Our target was a bacterial winged helix-turn-helix transcriptional regulator. The site was largely helical, a hydrophobic surface mixed with lysines and glutamates, and facing it was a 93-residue minibinder. Every structure and every verdict on binding here came from computation, with no experiment behind it.

The target sequence: MTKSLVEKVYTYNKALSEPQRIKMMKIICSTEENTICVSDIARILNISQPAATKHLKILCDAGFIKRKRIGSNVFYTEDIATIEDYKKVLEYSFVQGFKPCRFGYDCDNCPYKETCA

The starting binder: GPEDEEEEEALFDRIIALMEQINEDNVEEMRRRVAAFLREILENNPDRLSPEQREVIRRMIRLLEHGGNISVEILHMILIWVFLYMGFYRRRQ

The binder's first helix lay against the target from Ser17 to Lys26, its fourth reached across to the target's Tyr86, Leu90 and Phe94, and its third helix and final loop added further contacts. Each variant was compared with the baseline, meaning the best design up to that point.

## Variant 1: Arg91

We began in the final loop, with histidine in place of Arg91. The arginine touched the target's Glu32, hydrogen-bonded to the Thr31 backbone and formed a salt bridge with Glu78. Predicted binding was essentially unchanged. Histidine settled on target Ser30, and binder Tyr89 lost its hydrogen bonds, suggesting that these polar loop contacts counted for little.

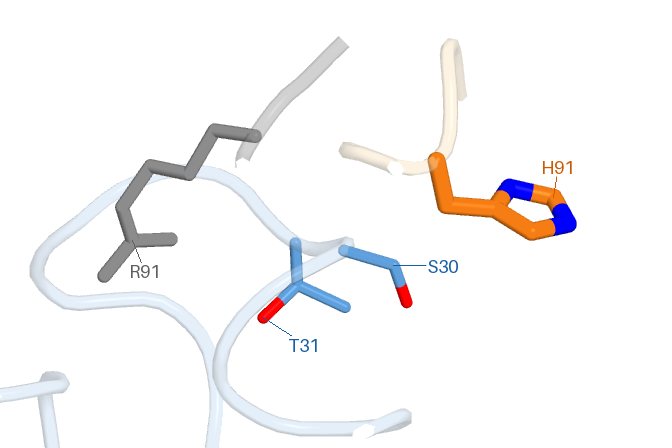
Histidine (orange) in place of Arg91 (gray), with target Ser30 and Thr31 (blue) and the old binder overlaid on the new pose. In every panel, a dashed line is a polar contact in that particular model; the text follows the consensus of the predictions, so the two can differ.

## Variant 2: Met77

Next came tryptophan in place of Met77, a fourth-helix residue nestled against the target's Val9, Asn13, Leu90 and Phe94. The modelled interface deteriorated. Tryptophan met the same neighbors, so perhaps flexible methionine fitted among them more comfortably than a rigid double ring.

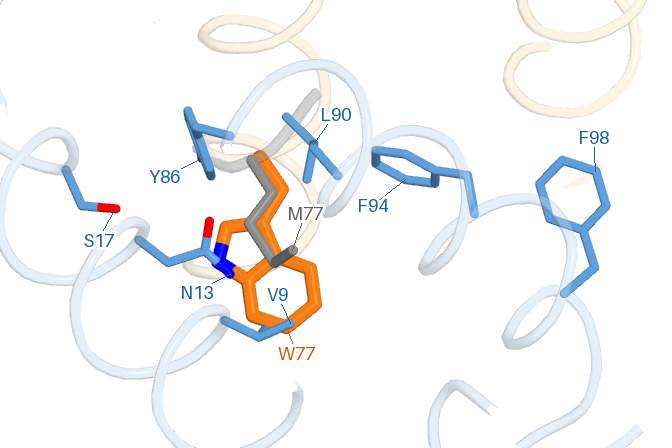
Tryptophan in place of Met77, with target Val9, Asn13, Leu90 and Phe94.

## Variant 3: Phe88

What about histidine in place of Phe88, a loop residue that only grazed the target's Lys26 and Cys29? This variant scored about level with the baseline. Histidine found no lasting partner, and binder Tyr89 again shed its hydrogen bonds at no apparent cost.

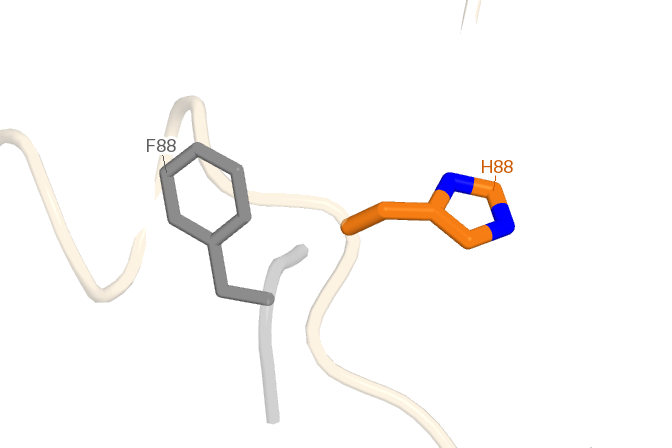
Histidine in place of Phe88, with no target residue near enough to show.

## Variant 4: Glu20

In the first helix, aspartate in place of Glu20 shortened a side chain that rested on the target's Pro19 and paired with Lys23. Predicted binding was reduced. Aspartate kept Pro19 but lost the salt bridge, while binder Val56 picked up target Phe94. Shorter reach may have been responsible, though not necessarily through the salt bridge alone.

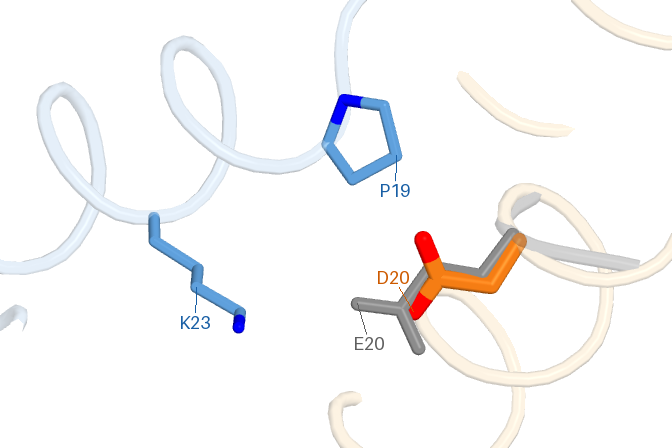
Aspartate in place of Glu20, with target Pro19 and Lys23.

## Variant 5: Phe12

On the same helix came tryptophan in place of Phe12, whose ring lay across the target's Ile22, Lys23 and Lys26. The result was a predicted loss. Those contacts survived, but binder Ile16 left target Pro19, and binder Tyr89 left target Lys87. The larger ring probably nudged the binder out of position.

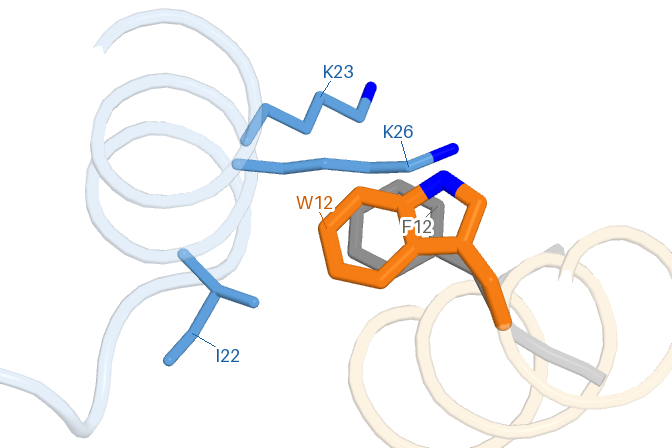
Tryptophan in place of Phe12, with target Ile22, Lys23 and Lys26.

## Variant 6: Tyr89

Back in the loop, the edit was methionine in place of Tyr89. The tyrosine touched the target's Cys29, Ile80, Ile83 and Lys87, and hydrogen-bonded to its Glu84 and Lys87. The modelled interface held steady. Methionine lay against target Met25, Cys29 and Ile83, so hydrophobic contact seemed sufficient. Binder Glu20 also lost its salt bridge and binder Arg59 its hydrogen bond, hinting that neither bond was essential.

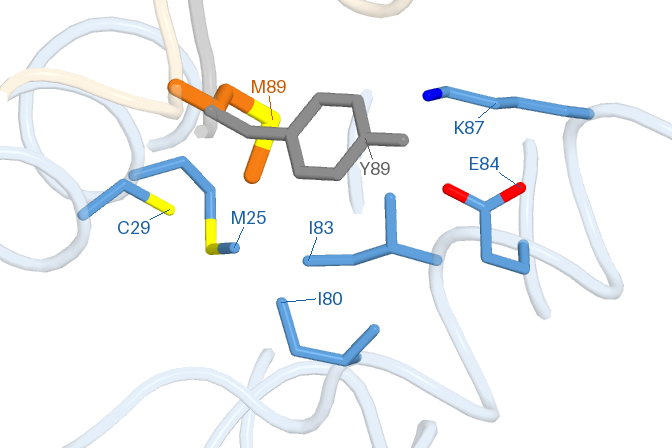
Methionine in place of Tyr89, with target Met25, Cys29, Ile83, Glu84 and Lys87.

## Variant 7: Phe88

Leucine in place of Phe88 revisited the ring that skimmed the target's Lys26 and Cys29. Predicted binding improved, and this became the baseline. The backbone of Leu88 hydrogen-bonded to target Lys26, while binder Tyr89 released target Glu84 and Lys87. Since histidine had brought no predicted gain, removing phenylalanine was apparently not enough; leucine may have let the loop settle differently.

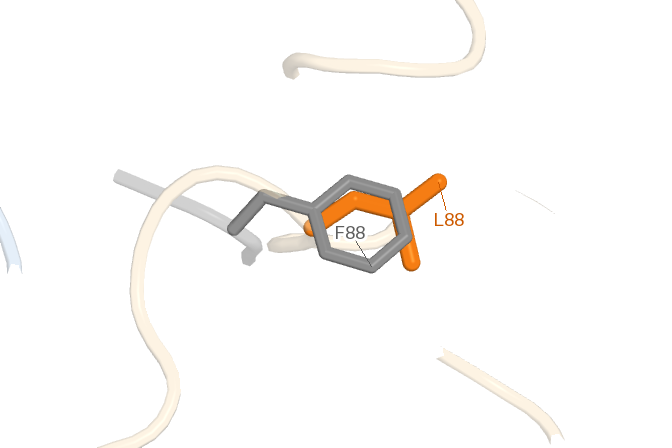
Leucine in place of Phe88, with no target residue within drawing range.

## Variant 8: Phe12

With Leu88 carried forward, tryptophan in place of Phe12 came up again, where phenylalanine still covered the target's Ile22, Lys23 and Lys26. It scored far below the baseline. Tryptophan kept those partners, but the binder's Ile16 and Met19 lost target Pro19 and Ser17, respectively. Once more, extra bulk seemed to unseat the first helix.

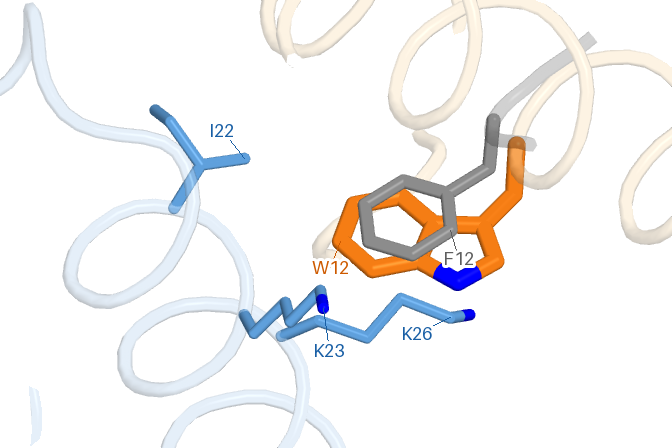
Tryptophan in place of Phe12, beside target Ile22, Lys23 and Lys26.

## Variant 9: Met60

In the third helix, phenylalanine in place of Met60 altered a residue leaning on the target's Phe94. There was no clear predicted gain or loss. The new ring met Phe94 too, so either hydrophobic side chain appeared adequate.

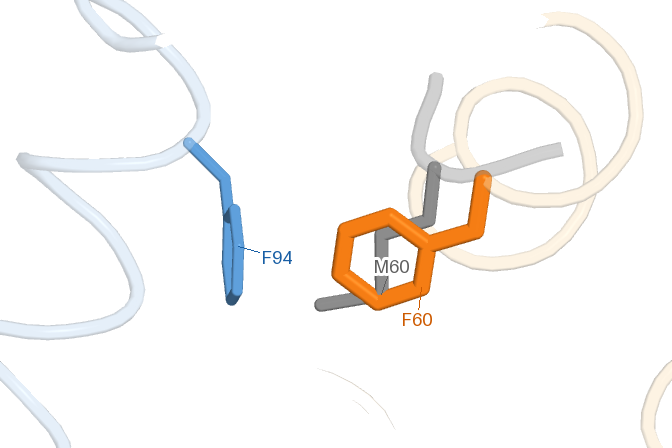
Phenylalanine in place of Met60, with target Phe94.

## Variant 10: Glu9

Then came alanine in place of Glu9, which formed a salt bridge from the first helix to the target's Lys26. Predicted binding stayed about the same. Alanine made no persistent contact. Salt bridges often give little net benefit when water competes for the charges, which may have applied here.

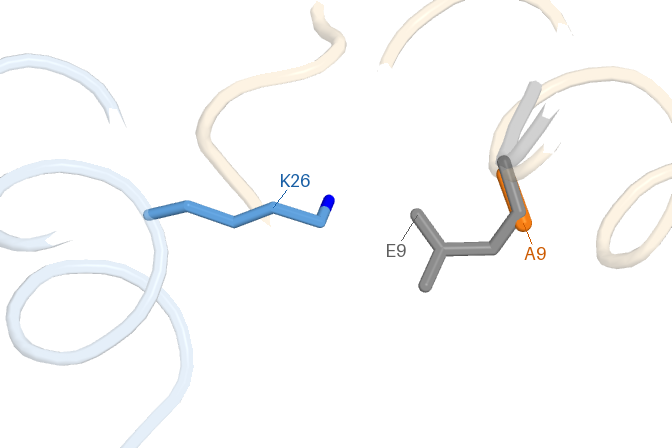
Alanine in place of Glu9, with target Lys26.

## Variant 11: Leu84

Glutamate in place of Leu84 put an acid where the fourth helix met the target's Tyr86 and Lys87. The modelled interface deteriorated sharply. Glutamate kept both neighbors, but binder Phe83 lost target Met25, even as binder Arg91 paired with target Glu78. The likely cost was burying a charge on a hydrophobic surface, despite the nearby lysine.

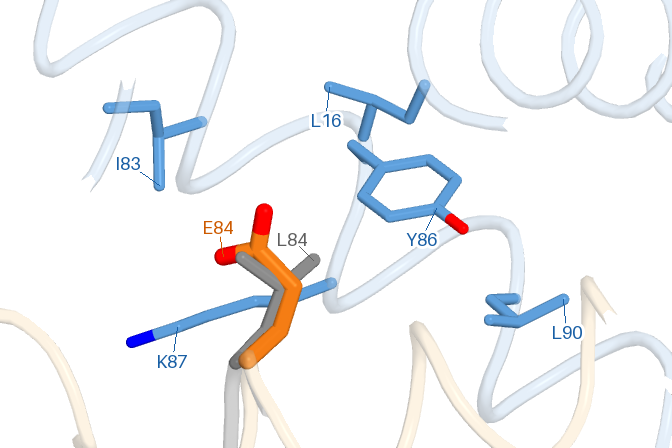
Glutamate in place of Leu84, with target Leu16, Ile83, Tyr86, Lys87 and Leu90.

## Variant 12: Phe12

Isoleucine in place of Phe12 offered a smaller, branched side chain where the ring spanned the target's Ile22, Lys23 and Lys26. It scored below the baseline. Isoleucine reached only Lys26, binder Glu20 lost its salt bridge, and binder Met77 slipped off target Phe94. Taken with tryptophan, this suggested a spot suited to phenylalanine's size and shape.

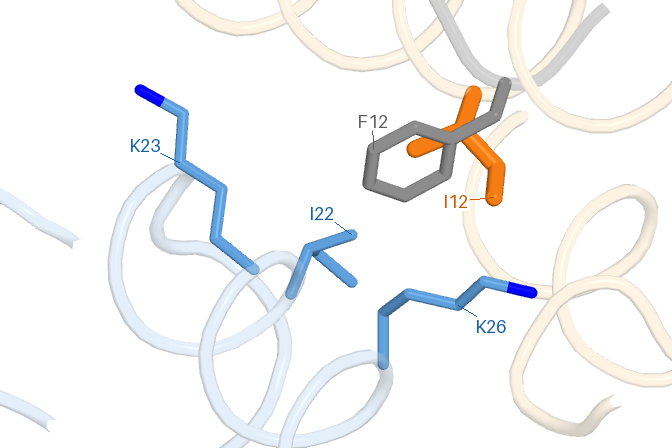
Isoleucine in place of Phe12, with target Ile22, Lys23 and Lys26.

## Variant 13: Ile80

The binder's fourth helix next received tyrosine in place of Ile80, which sat against the target's Leu16 and Tyr86. The predicted loss was large. Yet tyrosine kept both, added target Asn13, Ser17 and Leu90, and hydrogen-bonded to Asn13 and Tyr86. More contacts need not mean a better fit: the ring probably crowded a space that isoleucine already filled.

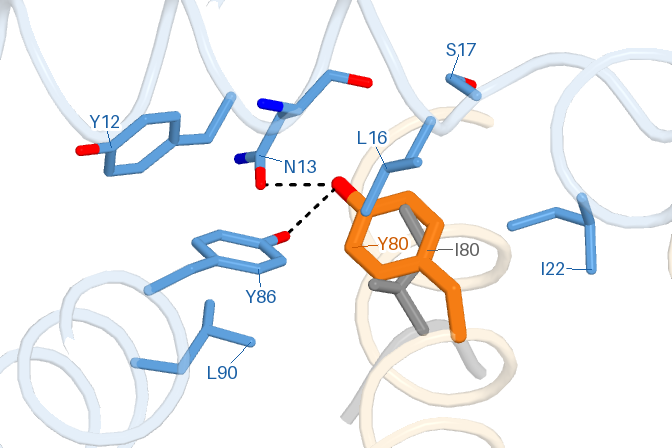
Tyrosine in place of binder Ile80, with target Asn13, Leu16, Ser17, Tyr86 and Leu90.

## Variant 14: Arg59

Histidine in place of Arg59 changed a third-helix residue that, in this baseline, just brushed the target's Phe94 and Val95. Predicted binding hardly moved. Histidine touched target Phe98 and Pro100 and hydrogen-bonded to the Phe98 backbone, while binder Tyr89 regained its bond to target Lys87. These peripheral additions seemed to carry little weight.

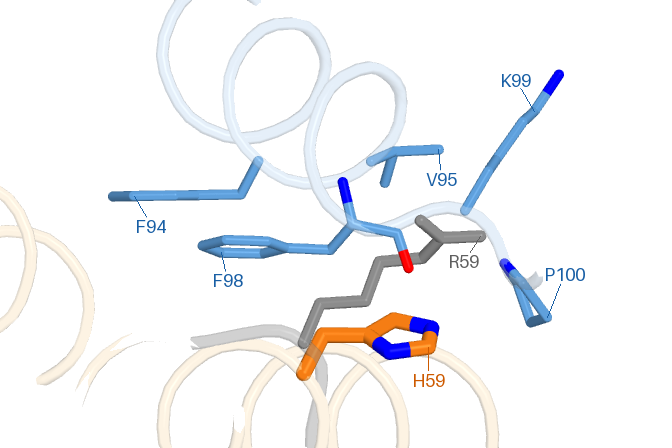
Histidine in place of Arg59, with target Phe94, Val95, Phe98 and Pro100.

## Variant 15: Ile74

Valine in place of Ile74 trimmed a fourth-helix residue in glancing contact with the target's Pro100. The variant scored alongside the baseline. Valine had no stable contact with the target, but there had presumably been little to lose.

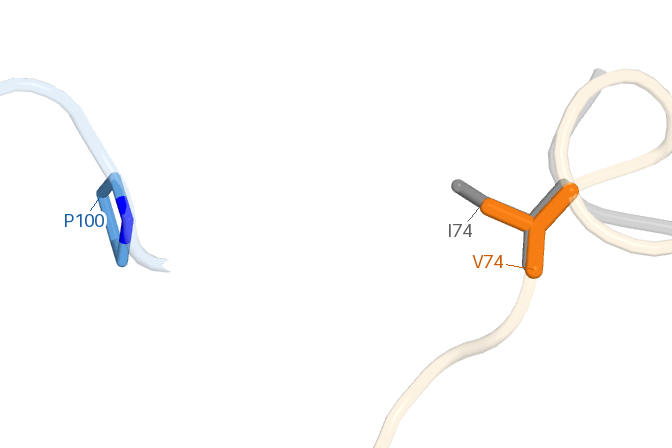
Valine in place of Ile74, with target Pro100.

## Variant 16: Tyr85

Further along that helix came serine in place of Tyr85. The tyrosine lay on the target's Lys87 and Glu91, hydrogen-bonding to Glu91 and the Lys87 backbone. The modelled interface improved, giving a new baseline. Serine scarcely reached either residue, but binder Trp81 now touched and hydrogen-bonded to target Glu91. Removing the ring may have made room for that pairing.

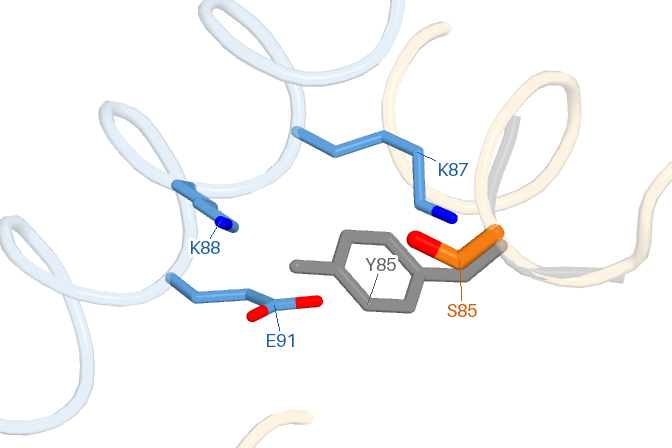
Serine in place of Tyr85, with target Lys87, Lys88 and Glu91.

## Variant 17: Glu52

Arginine in place of Glu52 reversed the charge of a third-helix residue with no regular target partner. Predicted binding was much as before. Arginine formed a salt bridge with target Glu91, apparently another charge pair of little net value.

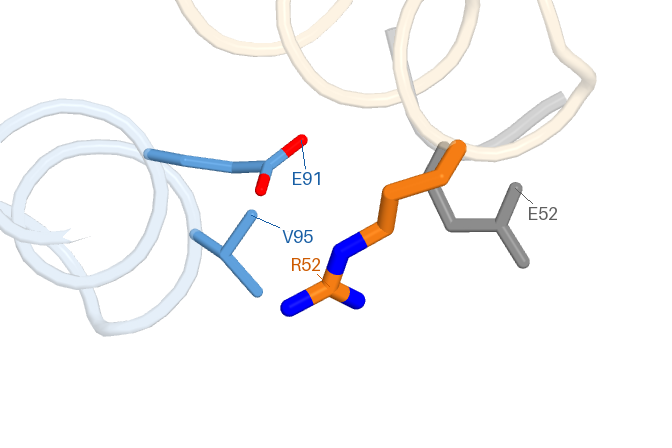
Arginine in place of Glu52, with target Glu91 and Val95.

## What the predictions favored

The best design was variant 16, carrying leucine in place of Phe88 and serine in place of Tyr85. It scored far above the start, and its interface was modelled with confidence.

Its sequence: GPEDEEEEEALFDRIIALMEQINEDNVEEMRRRVAAFLREILENNPDRLSPEQREVIRRMIRLLEHGGNISVEILHMILIWVFLSMGLYRRRQ

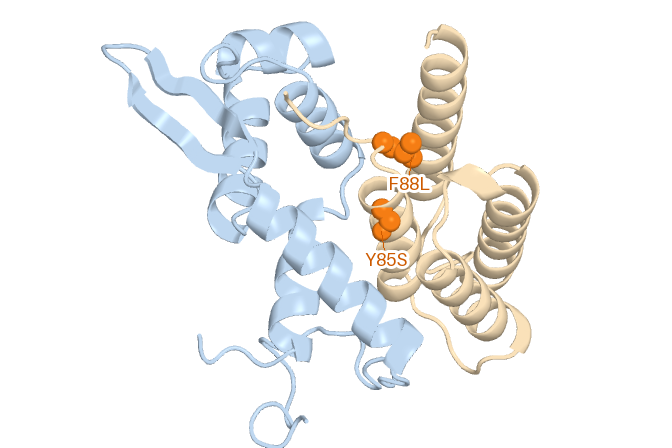
The final complex, with the target pale blue, the binder pale orange, and the edited Ser85 and Leu88 as orange spheres.

So what did this target want? The predictions favored a closely fitted hydrophobic core on the binder: phenylalanine at 12 against target Ile22 and its neighboring lysines, flexible methionine at 77 near target Val9 and Leu90, and aliphatic isoleucine at 80 and leucine at 84 against target Tyr86. They also preferred glutamate to aspartate at binder position 20.

Beside that core, they favored a small serine at binder position 85, with Trp81 engaging target Glu91, and leucine at binder position 88, with its backbone bonding to target Lys26. Binder positions 60 and 89 accepted either methionine or an aromatic ring, while edits at 9, 52, 59, 74 and 91 made little difference.

What the predictions disfavored on the binder was larger rings at 12, 77 and 80, a smaller branched residue at 12, and a negative charge at 84. Fit within the core appeared to matter more than extra hydrogen bonds or salt bridges around its edge.